A proline at the start of a helix marked this binding site, with a threonine on either side and a leucine-rich surface nearby. It belonged to the target, an MpsC domain-containing protein from Chamaesiphon, and the binder was a nanobody. All structures and outcomes here came from computer prediction, and none was measured at the bench.

Target sequence: MVNAELTVGQLERKLSQKLQALYKEKLGHRPSQITCKLFDQKVVIIIEDSITPTEQLLLATGDNRLAEQVRSNLDEAIAPYIRETIEQILEAKVEDLLIDATIETGRMAIVTVLADNPIARKIEATPKGKKLPKASAIPFS

Starting nanobody: QVQLVESGGGLVQAGGSLRLSCAASGFTSPIYAMAWYRQAPGKEREWVAAIILIGDELKYADSVKGRFTISRDNAKNTVYLQMNSLKPEDTAVYYCYVSDLRSYWGQGTQVTVSA

Folding the sequences together gives this model.
Amino acid sequence: MVNAELTVGQLERKLSQKLQALYKEKLGHRPSQITCKLFDQKVVIIIEDSITPTEQLLLATGDNRLAEQVRSNLDEAIAPYIRETIEQILEAKVEDLLIDATIETGRMAIVTVLADNPIARKIEATPKGKKLPKASAIPFS
Amino acid sequence: QVQLVESGGGLVQAGGSLRLSCAASGFTSPIYAMAWYRQAPGKEREWVAAIILIGDELKYADSVKGRFTISRDNAKNTVYLQMNSLKPEDTAVYYCYVSDLRSYWGQGTQVTVSA
């Protein structure tokens, strides 16, 4: 399916679903929620409950410094897969990928800067001289 | 394909000993941690003992310190849990956990400690 037939909201949901699958496949854990928001040439991603059992164990035993080192290593190792997923779904090159986490709350944040705007279908409210919405592309509320 | 094969569970009288084994195979990435967790009926799964390979540390839950010993065969990816002075409250399904980029769980082995 060409991205020109998807709304921004549909792209955000598709990306969230693919990232959840990536985390399950690569980390063996599905986060409770992934929220993606596209604006301009940027993507903000918030991941809830992303902390692995190893990190939870280190926190429970008071070794916060080592838990942060584990998180840093995991983030570095998974970053290429996150980049690839974003590029495939949004059909745009990733220029910058910034990752950080608050381990004690289990929250992870990703800020992505894209080289180009993602292509997406807009929902038009005015009479047509350009694009006619297809029935399958009209959102339901 | 990663596989975790657990063995060594069973029924034992209080004060007795058991040794659990978990053979880990199929890893292509360095292992970060090897651990044992347990889950008693109606309880949440809890960690028991761990080898944190990236930090060269051994960890034990307070409830098992001095009674349980976690160890590893350096030539193999096999982790052991020696359980001594067993108590009825140690009754649970014991799970092997191994981690690299991904978290892997064994299917569990039952340990039952009778009074």

With each chain numbered sequentially, that proline was the target's Pro53, and the nanobody's Tyr37, Tyr97 and Trp105 gathered around it. CDR2 covered the target's Leu57 and Leu58, while CDR3 reached its Glu25 to Leu27. Each variant was compared with the parent sequence, the best design up to that point.

Changing serine 99 to asparagine and serine 103 to aspartate, both in CDR3, was computed to be strongly unfavorable. Ser99 had grazed the target's Thr54, and Ser103 had shared a backbone hydrogen bond with its Leu27. The variant had no reliable binding pose, perhaps because a charge was costly in that largely nonpolar setting.

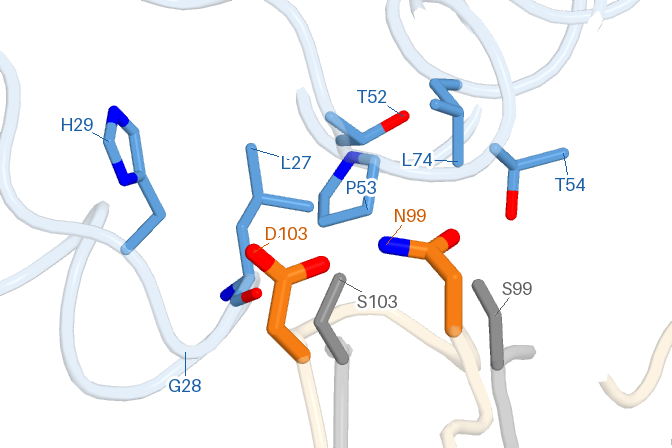
Serine 99 to asparagine and serine 103 to aspartate, overlaid on the parent pose, with old side chains gray, new ones orange and target residues such as Leu27 and Thr54 blue. Dashes in these pictures mark polar contacts in a single prediction; only those that persist from model to model count as bonds in the text.

Tyrosine 32 to valine in CDR1, with isoleucine 54 to leucine in CDR2, was computed to be unfavorable. Both original residues had touched the target's Val70, and Tyr32 also reached its Asn73. No convincing pose remained, possibly because valine was too short to span that helix face.

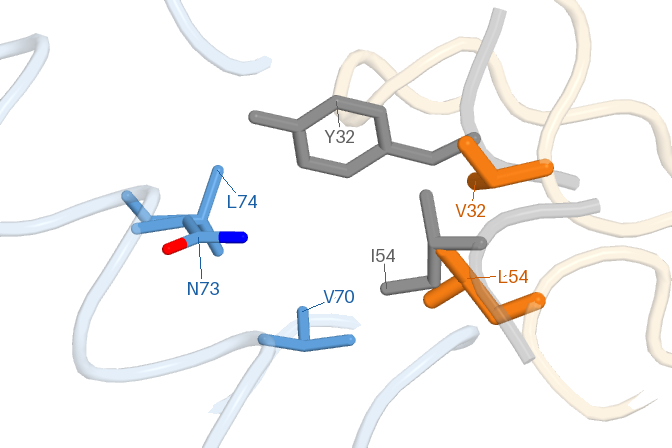
Tyrosine 32 to valine and isoleucine 54 to leucine near the target's Val70 and Asn73.

Lysine 59 to tyrosine plus tyrosine 97 to glutamine came out as highly unfavorable in the calculation. Lys59 had lain against the target's Thr61 and formed a salt bridge with its Asp63. Tyr97 had covered the target's Pro53 and hydrogen bonded to Thr54. Removing a charge and a ring together may explain why the pose became uncertain.

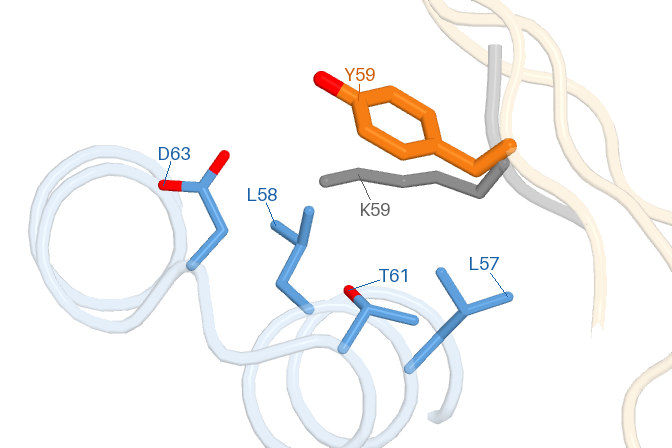
Lysine 59 to tyrosine, overlaid on the parent pose, beside the target's Thr61 and Asp63.

Glycine 55 to phenylalanine and arginine 102 to methionine were together computed to be unfavorable. Gly55, in CDR2, had only brushed the target's Leu66. Arg102 had rested along the target's Lys26 and Leu27 and hydrogen bonded to the Glu25 backbone. Methionine offered length without a side-chain hydrogen bond donor, and the model found no dependable pose.

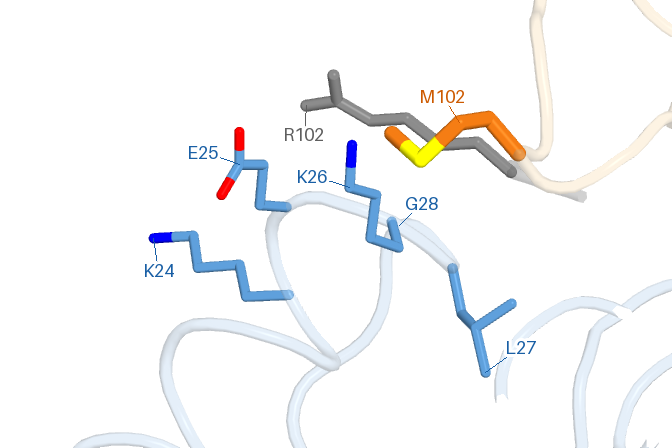
Arginine 102 to methionine near the target's Glu25, Lys26 and Leu27.

The computed effect of tyrosine 97 to tryptophan with serine 99 to isoleucine was very unfavorable. Both positions had faced the target's Thr54, and both lost a hydroxyl while gaining bulk. Crowding or lost hydrogen bonding could account for the absence of a clear pose.

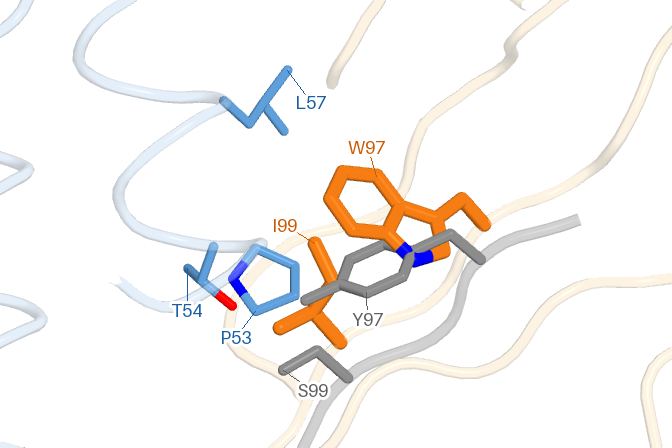
Tyrosine 97 to tryptophan and serine 99 to isoleucine by the target's Pro53 and Thr54.

Tyrosine 32 to leucine, paired with serine 103 to isoleucine, was also computed to be strongly unfavorable. The ring over the target's Val70 and Asn73 was gone, and a larger, oily side chain replaced the serine beside its Leu27. Without a credible pose, the new contacts were unknown.

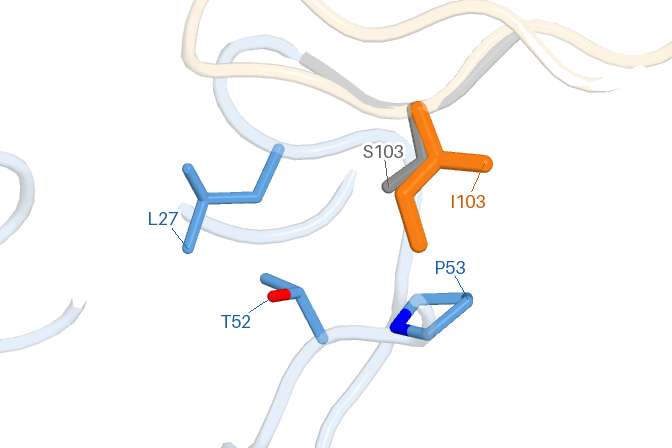
Serine 103 to isoleucine, overlaid on the parent pose, near the target's Leu27 and Pro53.

For lysine 59 to arginine with serine 103 to valine, the computed result was unfavorable. Arginine kept the charge that had paired with the target's Asp63, yet the complex was no longer placed with confidence. Its broader tip, or the missing hydroxyl at position 103, might have been responsible.

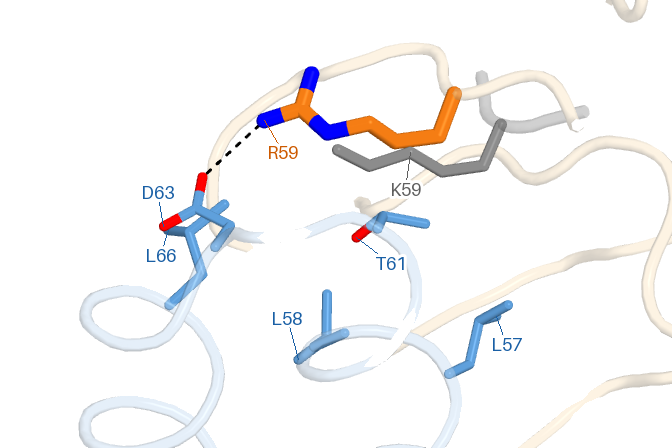
Lysine 59 to arginine beside the target's Thr61 and Asp63.

Isoleucine 54 to tyrosine and glutamate 57 to lysine, both in CDR2, were computed to be unfavorable. Glu57 had sat near the target's like-charged Asp63, and lysine turned that into a salt bridge. Meanwhile, Tyr54 met the target's Leu66 and Gln69 instead of Val70. That shift may have outweighed the improved charge pairing.

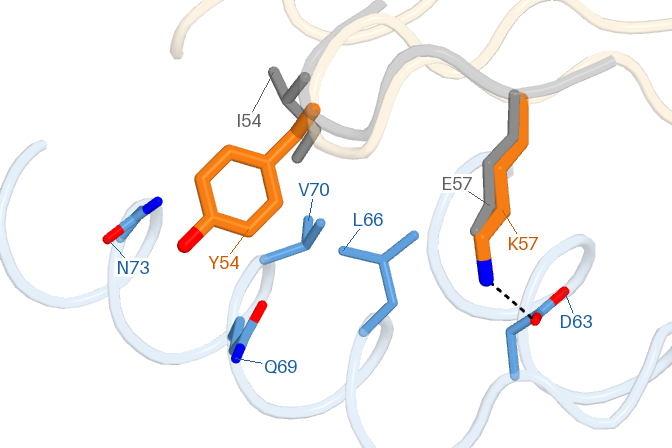
Isoleucine 54 to tyrosine and glutamate 57 to lysine near the target's Asp63, Leu66 and Gln69.

Tyrosine 32 to phenylalanine with arginine 102 to histidine was computed as sharply unfavorable. Phenylalanine kept the ring but dropped the hydroxyl near the target's Asn73, and histidine probably lacked arginine's reach toward its Glu25 backbone. No trustworthy pose emerged.

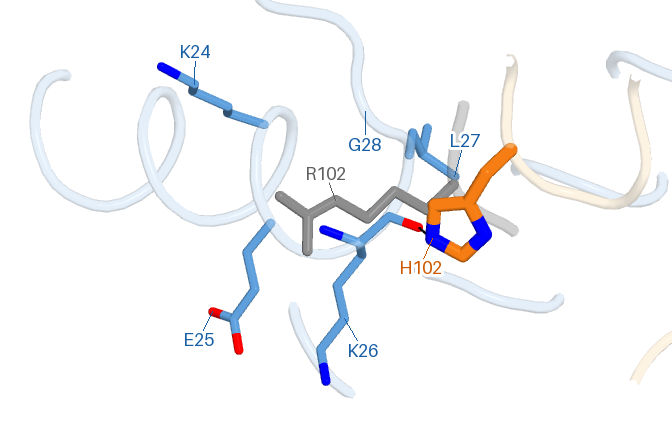
Arginine 102 to histidine near the target's Glu25, Lys26 and Leu27.

Proline 30 to aspartate in CDR1, with aspartate 56 to asparagine in CDR2, was computed to be favorable. Neither position touched the target consistently before or after, so contacts did not explain the gain, though the loops may have settled differently. This variant became the parent sequence.

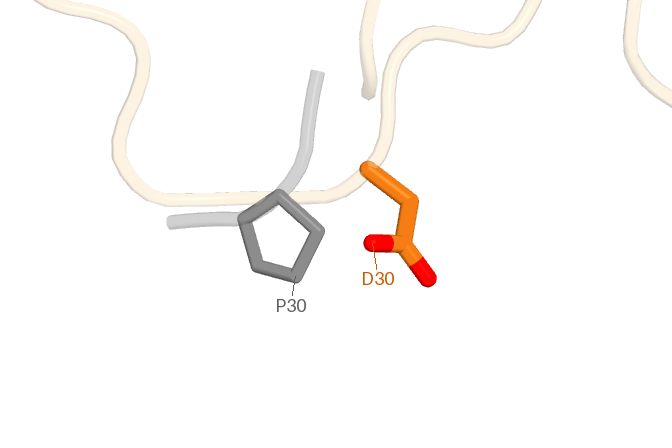
Proline 30 to aspartate, with no target residue close enough to draw.

Glycine 55 to isoleucine plus leucine 101 to valine gave a strongly unfavorable computed result. Leu101, in CDR3, had leaned on the target's Leu74, and valine shortened its reach. Isoleucine added bulk near the target's Leu66 and probably stiffened CDR2. The pose became unreliable.

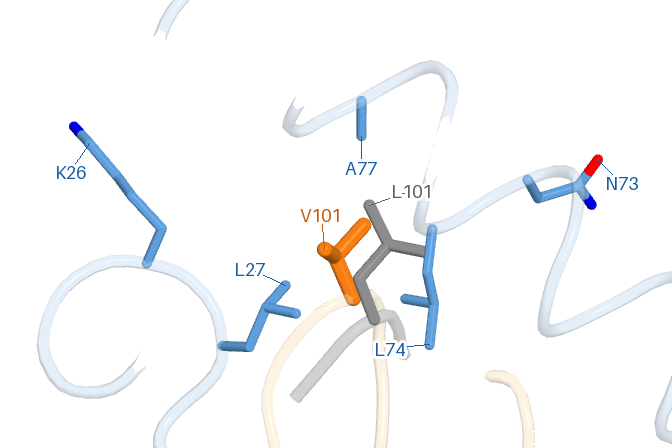
Leucine 101 to valine near the target's Leu74 and Ala77.

Serine 99 to asparagine, this time with serine 103 to threonine, was computed to be favorable, and both substitutions entered the parent sequence. In the preceding parent, both serines had hydrogen bonded to the target's Thr54. Asn99 kept its bond, while Thr103 gave that up and moved from the target's Pro53 to Thr52. Elsewhere, Tyr32 traded a hydrogen bond to the target's Asn73 for packing against Asn73 and Leu74. These mixed changes offered no simple explanation, but they cast suspicion on Asp103 in the earlier pairing with Asn99.

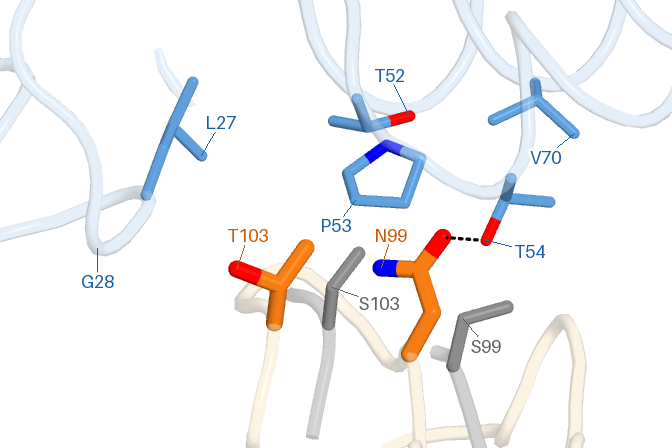
Serine 99 to asparagine and serine 103 to threonine by the target's Thr52, Pro53 and Thr54.

Glutamate 57 to tryptophan with tyrosine 97 to arginine was computed to be highly unfavorable. The repulsion near the target's Asp63 was removed, but so was the ring against its Pro53 and Thr54, and no firm pose survived. As with the other replacements of Tyr97, its loss was a plausible but unisolated cause.

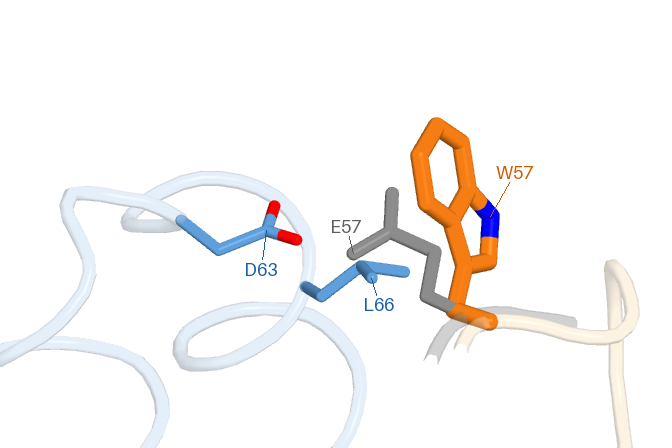
Glutamate 57 to tryptophan, overlaid on the parent pose, near the target's Asp63 and Leu66.

Alanine 33 to valine in CDR1 and glutamate 57 to serine were computed to be favorable, and both were carried forward. Val33 kept alanine's contact with the target's Thr54 while offering more nonpolar surface. Ser57 made no lasting contact, giving up the target's Leu66 but removing the like charge near its Asp63. Tyr32 also regained its hydrogen bond to the target's Asn73. Snugger packing, reduced repulsion or both may have helped.

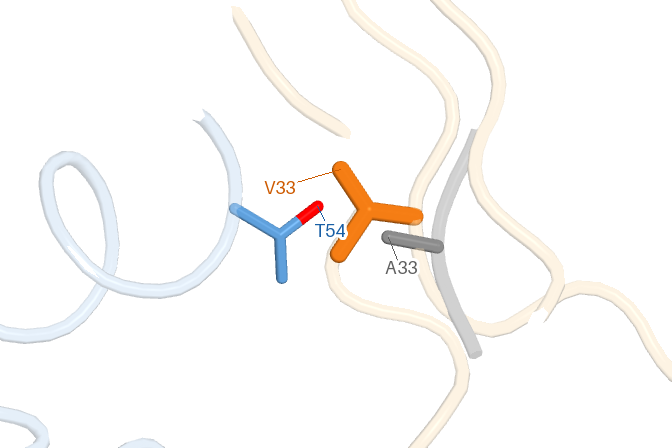
Alanine 33 to valine against the target's Thr54.

The calculation rated glycine 55 to glutamate with leucine 101 to isoleucine as strongly unfavorable. Glu55 pressed on the target's Leu66, and Ile101 touched its Leu74 and Ala77 instead of Asn73 and Leu74. Tyr32 lost the target's Val70. A charge against a leucine, or the loss of glycine's flexibility, may have cost more than the new contacts returned.

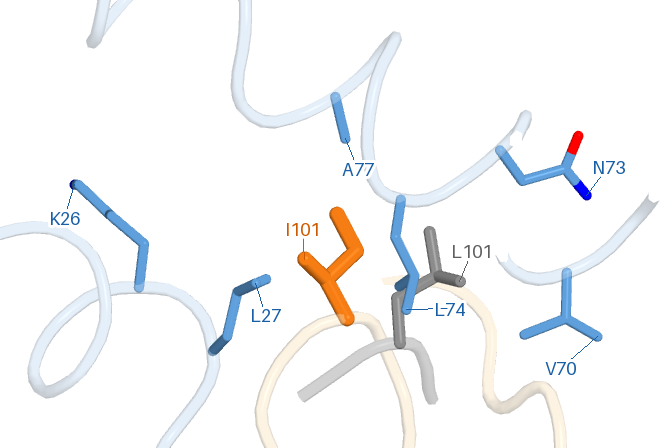
Leucine 101 to isoleucine near the target's Asn73, Leu74 and Ala77.

The best design therefore carried Asp30, Val33, Asn56, Ser57, Asn99 and Thr103. It was predicted to be far better than the start, with moderate confidence in its interface.

Final nanobody: QVQLVESGGGLVQAGGSLRLSCAASGFTSDIYVMAWYRQAPGKEREWVAAIILIGNSLKYADSVKGRFTISRDNAKNTVYLQMNSLKPEDTAVYYCYVNDLRTYWGQGTQVTVSA

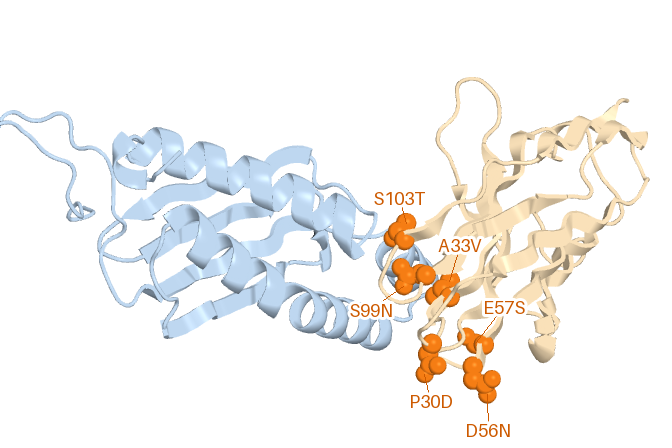
The final complex, with the target pale blue, the nanobody pale orange and substituted side chains as orange spheres.

The predictions favored a binder that surrounded the target's Pro53 and Thr54 with aromatic rings and hydrogen bonds from Tyr37, Tyr97 and Trp105, supported by Val33 and Asn99. The nanobody's Trp47, Ala50 and Ile52 supplied nonpolar cover for the target's Leu57, while its Tyr32, Ile54 and Leu101 lined the helix running from Leu66 to Leu74. At the edges, the favored design paired Lys59 with the target's Asp63 and Arg102 with its Glu25 backbone.

The predictions also favored small hydroxyl-bearing residues at binder positions 57 and 103, and glycine at 55. They argued against replacing Tyr32, Tyr97, Leu101 or Arg102, and against a charged or purely hydrophobic side chain at 103. Because substitutions always came in pairs, each of these preferences remained an inference.